Designing a minibinder for a nucleotidyltransferase domain protein

The target is a nucleotidyltransferase domain protein from Gammaproteobacteria, possibly one domain of a longer chain. Its site is a helical surface where nonpolar side chains lie beside charged ones.

Target sequence: MQNQIQDLPMNVQQSLIDFVNSAKDFCQNSLTSIVLYGSAAEGRLRLTSDVNLILVLKSFDTTHINPLREKLRLYHAAIRLNVMFILESEIPIAVDAFAVKFTDILSRHRVLFGPDPFSDIKVSKEATLARLKQVIINLTLRLRENYALVSLREEQLVHIIADISGPIRACAVAILELEGKHEIHPKEALQTLTQQLNGNWTTLLQNISRSRQEQTLGSGEESATVLELLALLKAMYSYVQSA

Starting binder, 64 residues: MSFYEQALDFVKKNAKDQSAASLLSILKVGRDEGLTDEQLRELYRTWARRKGSSSPSVERFLRS

Modelled complex:
């Protein structure tokens, strides 16, 4: 495990080692695998980045989970650790239902314990197409709602922009996967996809990166960036629908 | 180990690399978990001593 995470910040490494060992100790034979995914698995952690784990279990037994709860709360606070608790039997169903999310996870993850639970899993193209349409519309609706809710405090819009960029990038990965373009990192995938869309997206891509890295934009750029994100989502939906 | 003991151990090991925002998040969870003001202040003092700095935002939280 240490060799698989040595590119991460030391506090994250120590927290993951401790949590993984505790999970193995308390869950025993019920725990079959632990997988790291997202920004941490790609070596792209930022101040606002979550550390995402999947714990693959035979069953969800509260007597095994309860001893982990204090440690999970600590690391959730300390390093933004989030844990997906999934049963082995649920993996095919979850991959089908969340095809966009799992397209990225299947391509870029690190196995911290046990066998790779995704080694024989494929995401169906039909599931990917259906889920892309749903996700893009949900992101559009959510972005409008969040804009309206926080528009009186323009500086809070930067957090909304940063938060939505991950899901948008995951959609780009899934779209490129449908075109046979595999194993492209999410940031690069969005860059590649926008080159295939009508319009100039260069400023938007720069502002997405700034919001994630610097957690700030210039005055007035926040609202304009939200509008440009809505335009991008519309363009992505049209692109998926014509595919 | 209790949440307090685990939090204190984390701060002792990681304070130099731990932002004030991370510490504040731990203190908020700690208060919610029922840690005493004395325990919350000990976590802050340990962090401040090992990091070599102070945090006005954390101090404001502890006074609230």
């Amino acid at each position: 495990m240490q060799n698989q995470i040595q590119d991460l910040p030391m506090n994250v490494q120590q927290s993951l080692i401790d949590f993984v060992n505790s999970a193995k100790d308390f869950c025993q034979n019920s725990l079959t695998s632990i997988v790291l995914y997202g920004s941490a698995a790609e070596g792209r952690l930022r101040l606002t980045s979550d550390v995402n784990l999947i714990l693959v279990l035979k069953s969800f037994d509260t007597t095994h989970i309860n001893p982990l709860r204090e440690k999970l709360r600590l690391y959730h606070a300390a390093i933004r650790l989030n844990v997906m608790f999934i049963l082995e039997s649920e993996i095919p169903i979850a991959v089908d239902a969340f095809a966009v999310k799992f397209t990225d996870i299947l391509s870029r993850h690190r196995v911290l314990f046990g066998p790779d639970p995704f080694s024989d899993i494929k995401v169906s193209k039909e599931a990917t197409l259906a889920r892309l349409k749903q996700v893009i519309i949900n992101l559009t609706l959510r972005l409008r709602e969040n804009y309206a809710l926080v528009s009186l405090r323009e500086e809070q819009l930067v957090h909304i922009i940063a938060d939505i960029s991950g899901p948008i990038r995951a959609c780009a990965v899934a779209i490129l996967e449908l075109e046979g373009k595999h194993e492209i990192h999410p940031k690069e995938a969005l860059q590649t996809l926008t080159q295939q869309l009508n319009g100039n997206w260069t400023t938007l891509l720069q502002n997405i990166s700034r919001s994630r890295q610097e957690q700030t934009l210039g005055s007035g750029e926040e609202s304009a960036t939200v509008l440009e994100l809505l335009a991008l989502l519309k363009a992505m939906y049209s692109y998926v629908q014509s595919a | 180990m209790s949440f307090y003991e685990q939090a204190l151990d984390f701060v002792k090991k990681n304070a130099k690399d731990q932002s004030a925002a991370s510490l504040l998040s731990i203190l908020k969870v700690g208060r919610d978990e029922g840690l005493t003001d004395e325990q919350l202040r000990e976590l802050y003092r340990t962090w401040a001593r090992r990091k070599g700095s102070s945090s006005p935002s954390v101090e404001r939280f502890l006074r609230s």

The site takes in the target's Glu70, Lys71, Arg73, Leu74, Tyr75, Ala77 and Ala78, along with Asn11 and Ser15. The binder faces it with its first two helices. Each variant mutates the baseline, meaning the best binder so far, and is compared with it. All structures here are predicted, and every binding outcome is computed from them rather than measured.

1. Problem: True or false: the variant with leucine in place of Gln18 would outperform the baseline. Solution: True, it is predicted to bind better. Gln18 sits in a binder loop with no lasting target contact, whereas leucine grazes the target's Ala78. A nonpolar side chain may suit that methyl group, though so light a touch is a thin explanation, and the binder's Ser22 loses its hydrogen bond to the Ala78 backbone. Leu18 joins the baseline.

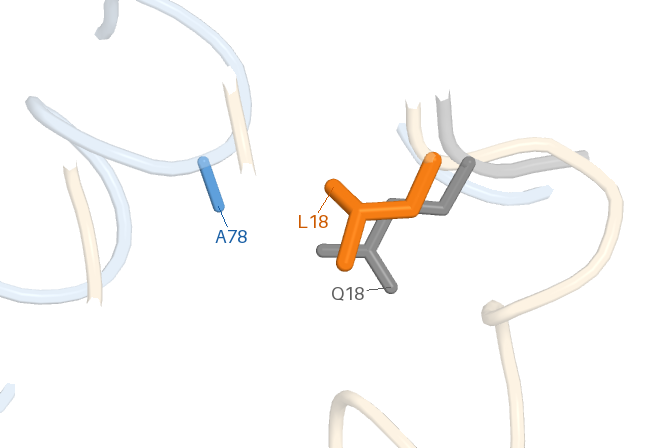
Leucine in place of Gln18 near target Ala78, with the old side chain gray, the new one orange and the target's residues blue. Throughout, dashed lines are the polar contacts of just the one model drawn; the text counts only contacts that most of the models share.

2. Problem: How should the variant with tryptophan in place of Phe3 and tyrosine in place of Val29 rank against the baseline? Solution: Far below it in predicted binding. Phe3, in the first helix, rests against target Glu70 and Leu74 and makes a backbone hydrogen bond to Glu70. Val29, in the second, leans on target Arg73. The variant cannot be placed reliably on the target. Both mutations add bulk, but this pair alone cannot tell us which does the harm.

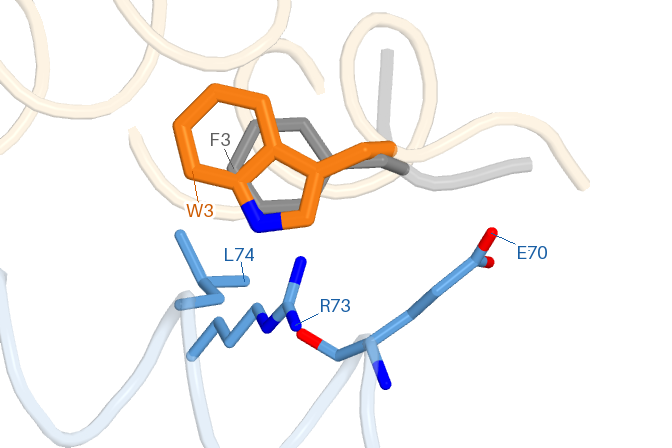
Tryptophan in place of Phe3, with target Glu70, Arg73 and Leu74.

3. Problem: Should we expect histidine in place of Phe3 to boost binding? Solution: No, expect a steep decline. Phenylalanine's contacts with target Glu70 and Leu74 give way to an uncertain binding arrangement. Histidine keeps a ring, but a smaller and more polar one, which is probably a poor cover for a greasy leucine. Phe3 stays.

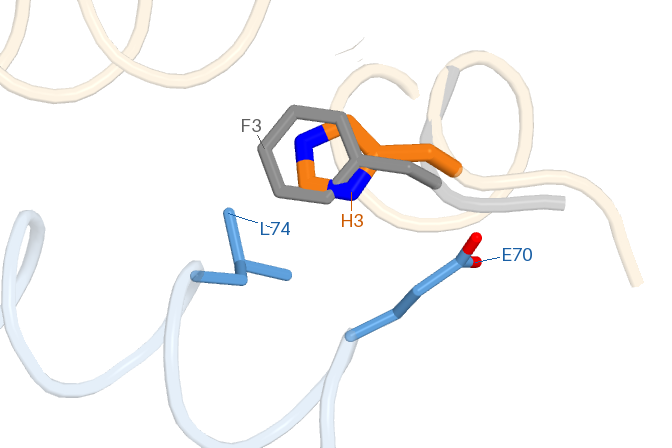
Histidine in place of Phe3, with target Glu70 and Leu74.

4. Problem: How would you describe the impact of glutamine in place of Phe10 together with leucine in place of Ile26? Solution: Strongly negative, by prediction. Phe10 lies against target Tyr75 and Ala78 from the first helix, while Ile26 covers target Leu74, Ala77 and Ala78 from the second. No dependable complex emerges for the variant. Glutamine brings a polar amide to a nonpolar patch and leucine moves a branch point, so either could spoil the fit. Neither is kept.

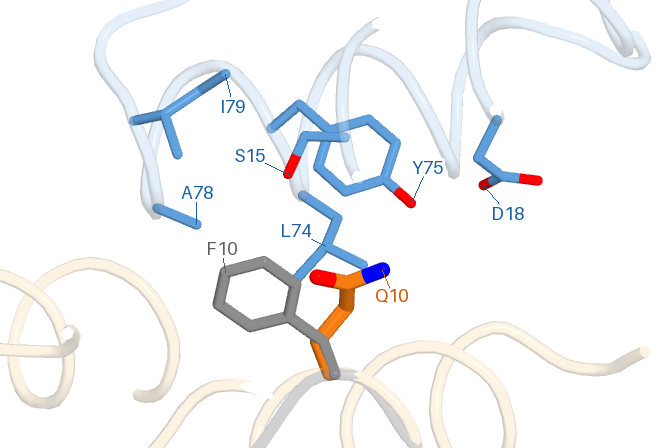
Glutamine in place of Phe10, laid onto the earlier design's pose, with target residues including Leu74, Tyr75, Ala78 and Ile79.

5. Problem: True or false: tyrosine in place of Val29, on its own, would outperform the baseline. Solution: False, it is predicted to fall far short. Valine fits against target Arg73, while the tyrosine variant finds no convincing position, perhaps because the large ring lacks room. This mutation would be enough to account for variant 2, although that does not clear the tryptophan.

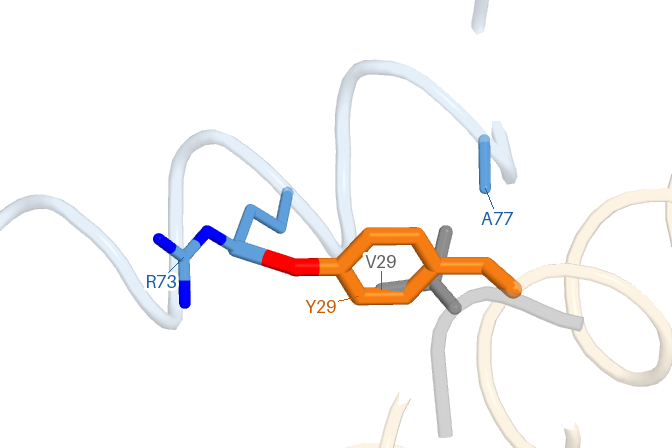
Tyrosine in place of Val29, with target Arg73 and Ala77.

6. Problem: Where should proline in place of Phe3 rank against the baseline? Solution: Far below it in modelled binding. The ring that meets target Glu70 and Leu74 is gone, and the binder's placement becomes doubtful. Proline has little reach and constrains the backbone. Together with the histidine result, this suggests that the position needs a broad nonpolar face.

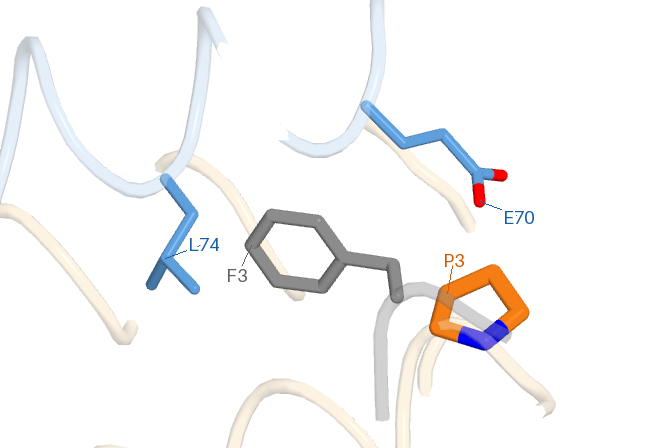
Proline in place of Phe3, laid onto the earlier design's pose, with target Glu70 and Leu74.

7. Problem: Should we expect a boost from asparagine in place of Gln6 combined with tyrosine in place of Val29? Solution: No, expect binding to drop sharply. Gln6, in the first helix, brushes target Glu70, Lys71 and Leu74, and Val29 meets target Arg73. The variant gives no trustworthy contacts to compare. Since Tyr29 is so damaging alone, we learn only that the shorter amide fails to rescue it.

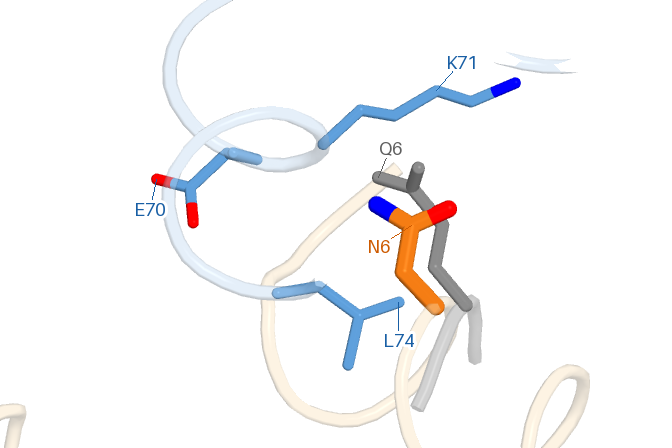
Asparagine in place of Gln6, with target Glu70, Lys71 and Leu74.

8. Problem: What is the impact of glutamate in place of Gln6 and glycine in place of Ala7? Solution: Very negative for predicted binding. Both original residues touch the site lightly, Gln6 at target Glu70, Lys71 and Leu74, and Ala7 at Leu74. After mutation, the complex is poorly defined. Glutamate could be repelled by Glu70 despite the nearby lysine, and glycine could loosen the helix, but their shares cannot be separated here.

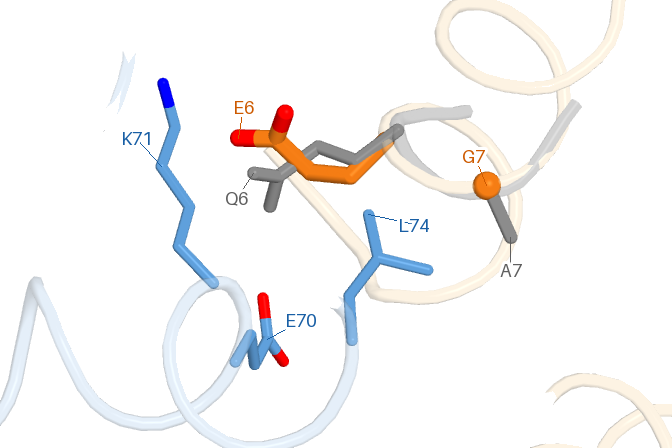
Glutamate in place of Gln6 and glycine in place of Ala7, with target Glu70, Lys71 and Leu74.

9. Problem: True or false: glycine in place of Ala7, alone, would outperform the baseline. Solution: False, it is predicted to underperform. Glycine skims target Leu74 just as alanine does, so the contacts do not explain the loss. Its weaker tendency to form a helix might. The decline is milder than in variant 8, suggesting that Glu6 adds harm there. Ala7 stays.

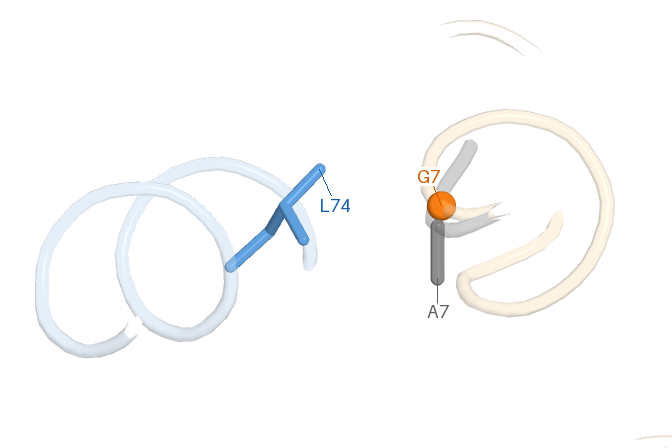
Glycine in place of Ala7, with target Leu74.

10. Problem: How should we rank tryptophan in place of Phe3 together with lysine in place of Glu33? Solution: Below the baseline in predicted binding. Tryptophan still lies against target Glu70 and Leu74, and it hydrogen bonds to the Glu70 backbone. Glu33, in the second helix, rests on target Arg73 and forms a salt bridge with it, although it is also near the like-charged Glu70. Lysine gives up those contacts and puts a positive charge beside Arg73. The binder's Ser22 gains packing and a hydrogen bond at target Ala78, yet the balance is unfavorable. Charge reversal is a plausible cause, though it is not isolated.

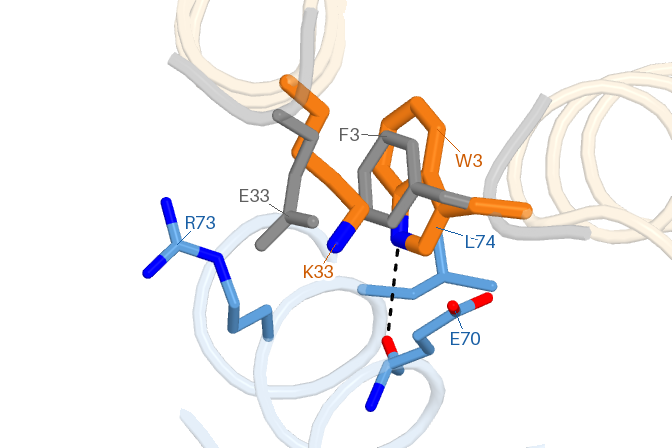
Tryptophan in place of Phe3 and lysine in place of Glu33, with target Glu70, Arg73 and Leu74.

11. Problem: Should we expect arginine in place of Glu33 to boost binding? Solution: No, expect a large decline. A positive residue might in principle pair with target Glu70, but it forfeits the salt bridge to target Arg73, and no reliable binding mode appears. As with lysine, the likely lesson is that complementing Arg73 matters more than easing repulsion from Glu70.

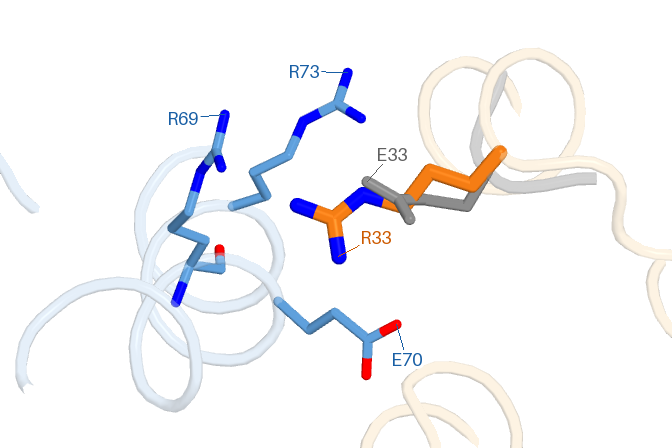
Arginine in place of Glu33, laid onto the earlier design's pose, with target Arg69, Glu70 and Arg73.

12. Problem: How would you describe the impact of tyrosine in place of Met1 and tryptophan in place of Glu33? Solution: Severely negative, as modelled. Met1, at the binder's tip, only grazes target Glu70, while Glu33 pairs with target Arg73. Where the variant would sit is unclear. Losing the acidic side chain fits the other results at position 33, but Tyr1 may contribute. The baseline still carries only the Leu18 mutation.

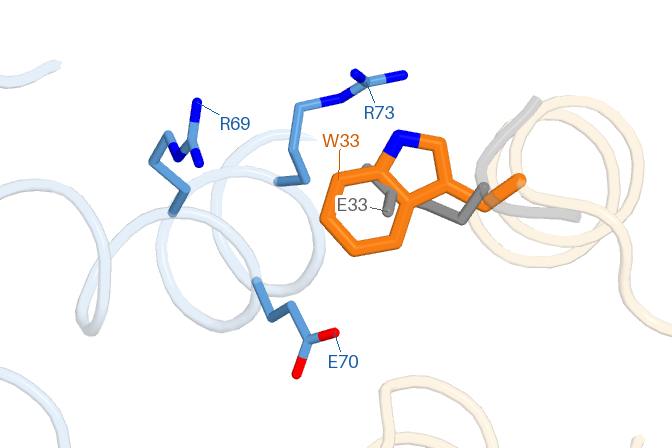
Tryptophan in place of Glu33, with target Arg69, Glu70 and Arg73.

13. Problem: True or false: methionine in place of Leu23 would outperform the baseline. Solution: True, predicted binding improves. Neither side chain at this second-helix position keeps contact with the target, so the interface offers no explanation. The more flexible methionine may settle better within the binder itself. Met23 is carried forward.

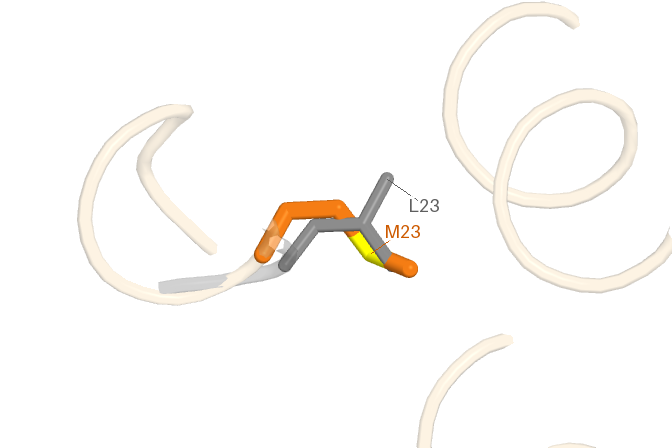
Methionine in place of Leu23, with no target residue close enough to be drawn.

14. Problem: Where does leucine in place of Gln6, with glutamate in place of Asp32, rank against the baseline? Solution: Above it in computed binding. In this baseline Gln6 lies against target Lys71. Leucine reaches both Lys71 and Glu70, probably favoring the hydrocarbon stems of these charged residues. In the second helix, the longer Glu32 preserves aspartate's salt bridge to target Arg73. The binder's Phe10 also gains contact with target Leu74. The credit belongs to the pair, and both mutations enter the baseline.

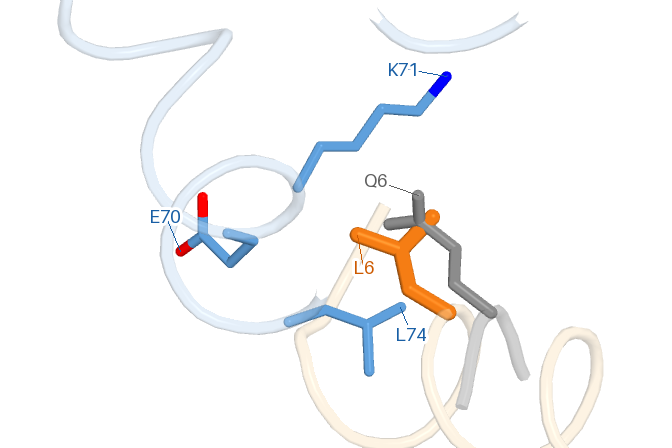
Leucine in place of Gln6, with target Glu70, Lys71 and Leu74.

15. Problem: Should we expect valine in place of Leu18 to boost binding? Solution: No, expect essentially no change. The shorter side chain loses leucine's faint touch on target Ala78 at no evident cost, so that touch is probably not the source of the gain in variant 1. The baseline keeps Leu18.

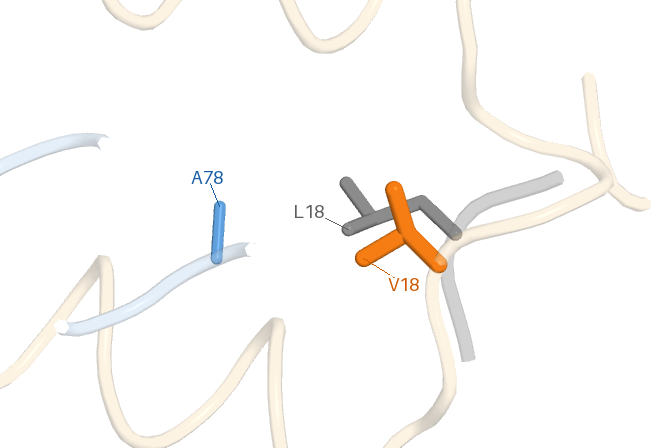
Valine in place of Leu18, with target Ala78.

16. Problem: What impact does tryptophan in place of Leu6 have on binding? Solution: A strongly negative one is predicted. Like leucine, tryptophan meets target Glu70 and Lys71, and the binder's Asn14 even gains a hydrogen bond to target Gln14. However, binder Phe10 loses its packing against target Leu74, as does binder Ser22 against target Ala78. The bulky ring seems to keep its own contacts by shifting the rest of the interface. Leu6 stays.

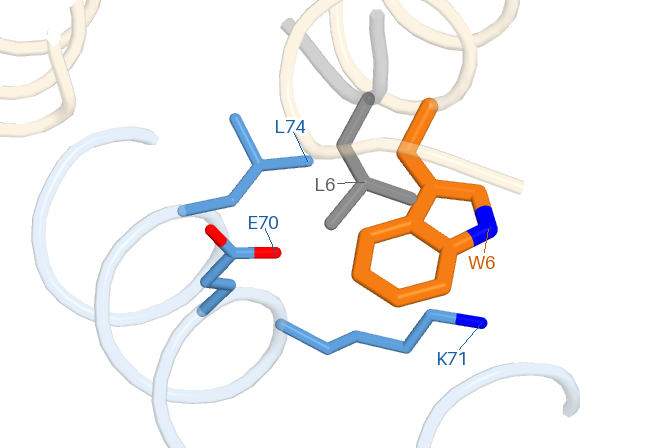
Tryptophan in place of Leu6, with target Glu70, Lys71 and Leu74.

17. Problem: True or false: valine in place of Leu6 would outperform the baseline. Solution: False, it is expected to bind less well. Valine holds on to target Lys71 but no longer reaches target Glu70. It is also less suited to a helix. With tryptophan apparently too large and valine too short, leucine looks like the best fit of the three and is retained.

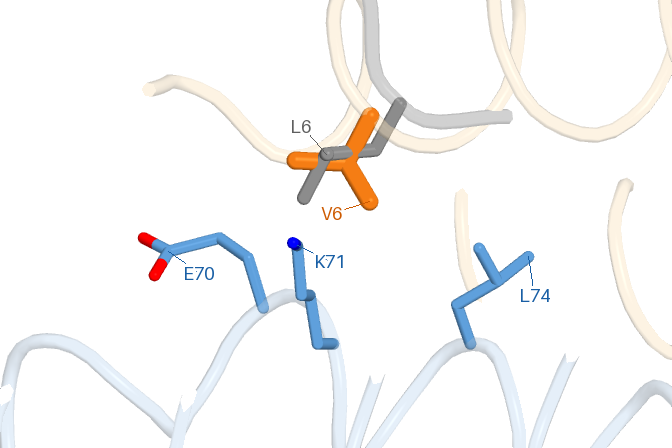
Valine in place of Leu6, with target Glu70, Lys71 and Leu74.

The best design overall is variant 14, which is predicted to bind far better than the start. It carries leucine in place of Gln6, leucine in place of Gln18, methionine in place of Leu23 and glutamate in place of Asp32.

Final binder: MSFYELALDFVKKNAKDLSAASMLSILKVGREEGLTDEQLRELYRTWARRKGSSSPSVERFLRS

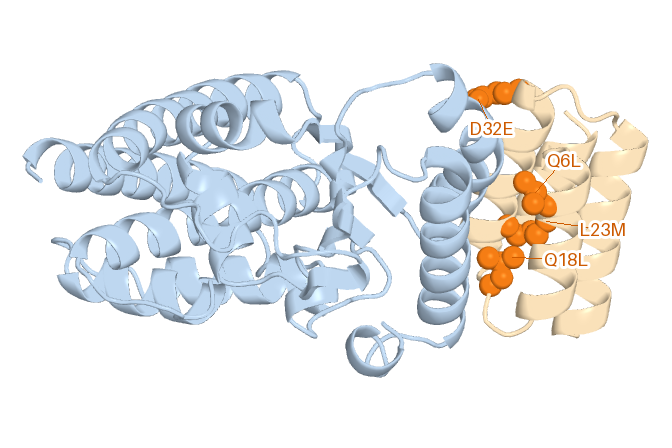
The whole final complex, with the target pale blue, the binder pale orange and the side chains that differ from the start as orange spheres.

So what does this target want from a binder? The predictions favor a closely fitted nonpolar face around the target's Leu74 and Ala78, supplied by the binder's Phe3, Phe10 and Ile26, though the last two are tested only together. Beside that face, they favor a medium-sized leucine at binder position 6, helix-forming alanine at 7 and compact valine at 29. Acidic side chains at 32 and 33 provide salt bridges to the target's Arg73. The binder's small Ser22, never mutated, hydrogen bonds to the target's Ala78 backbone in the final model. Leucine or valine at 18 and methionine at 23 are also favored, for reasons the contacts leave open.

The predictions argue against histidine or proline at binder position 3, tryptophan or valine at 6, glycine at 7 and tyrosine at 29. They also disfavor every variant that gives up the negative charge at 33, opposite the target's Arg73.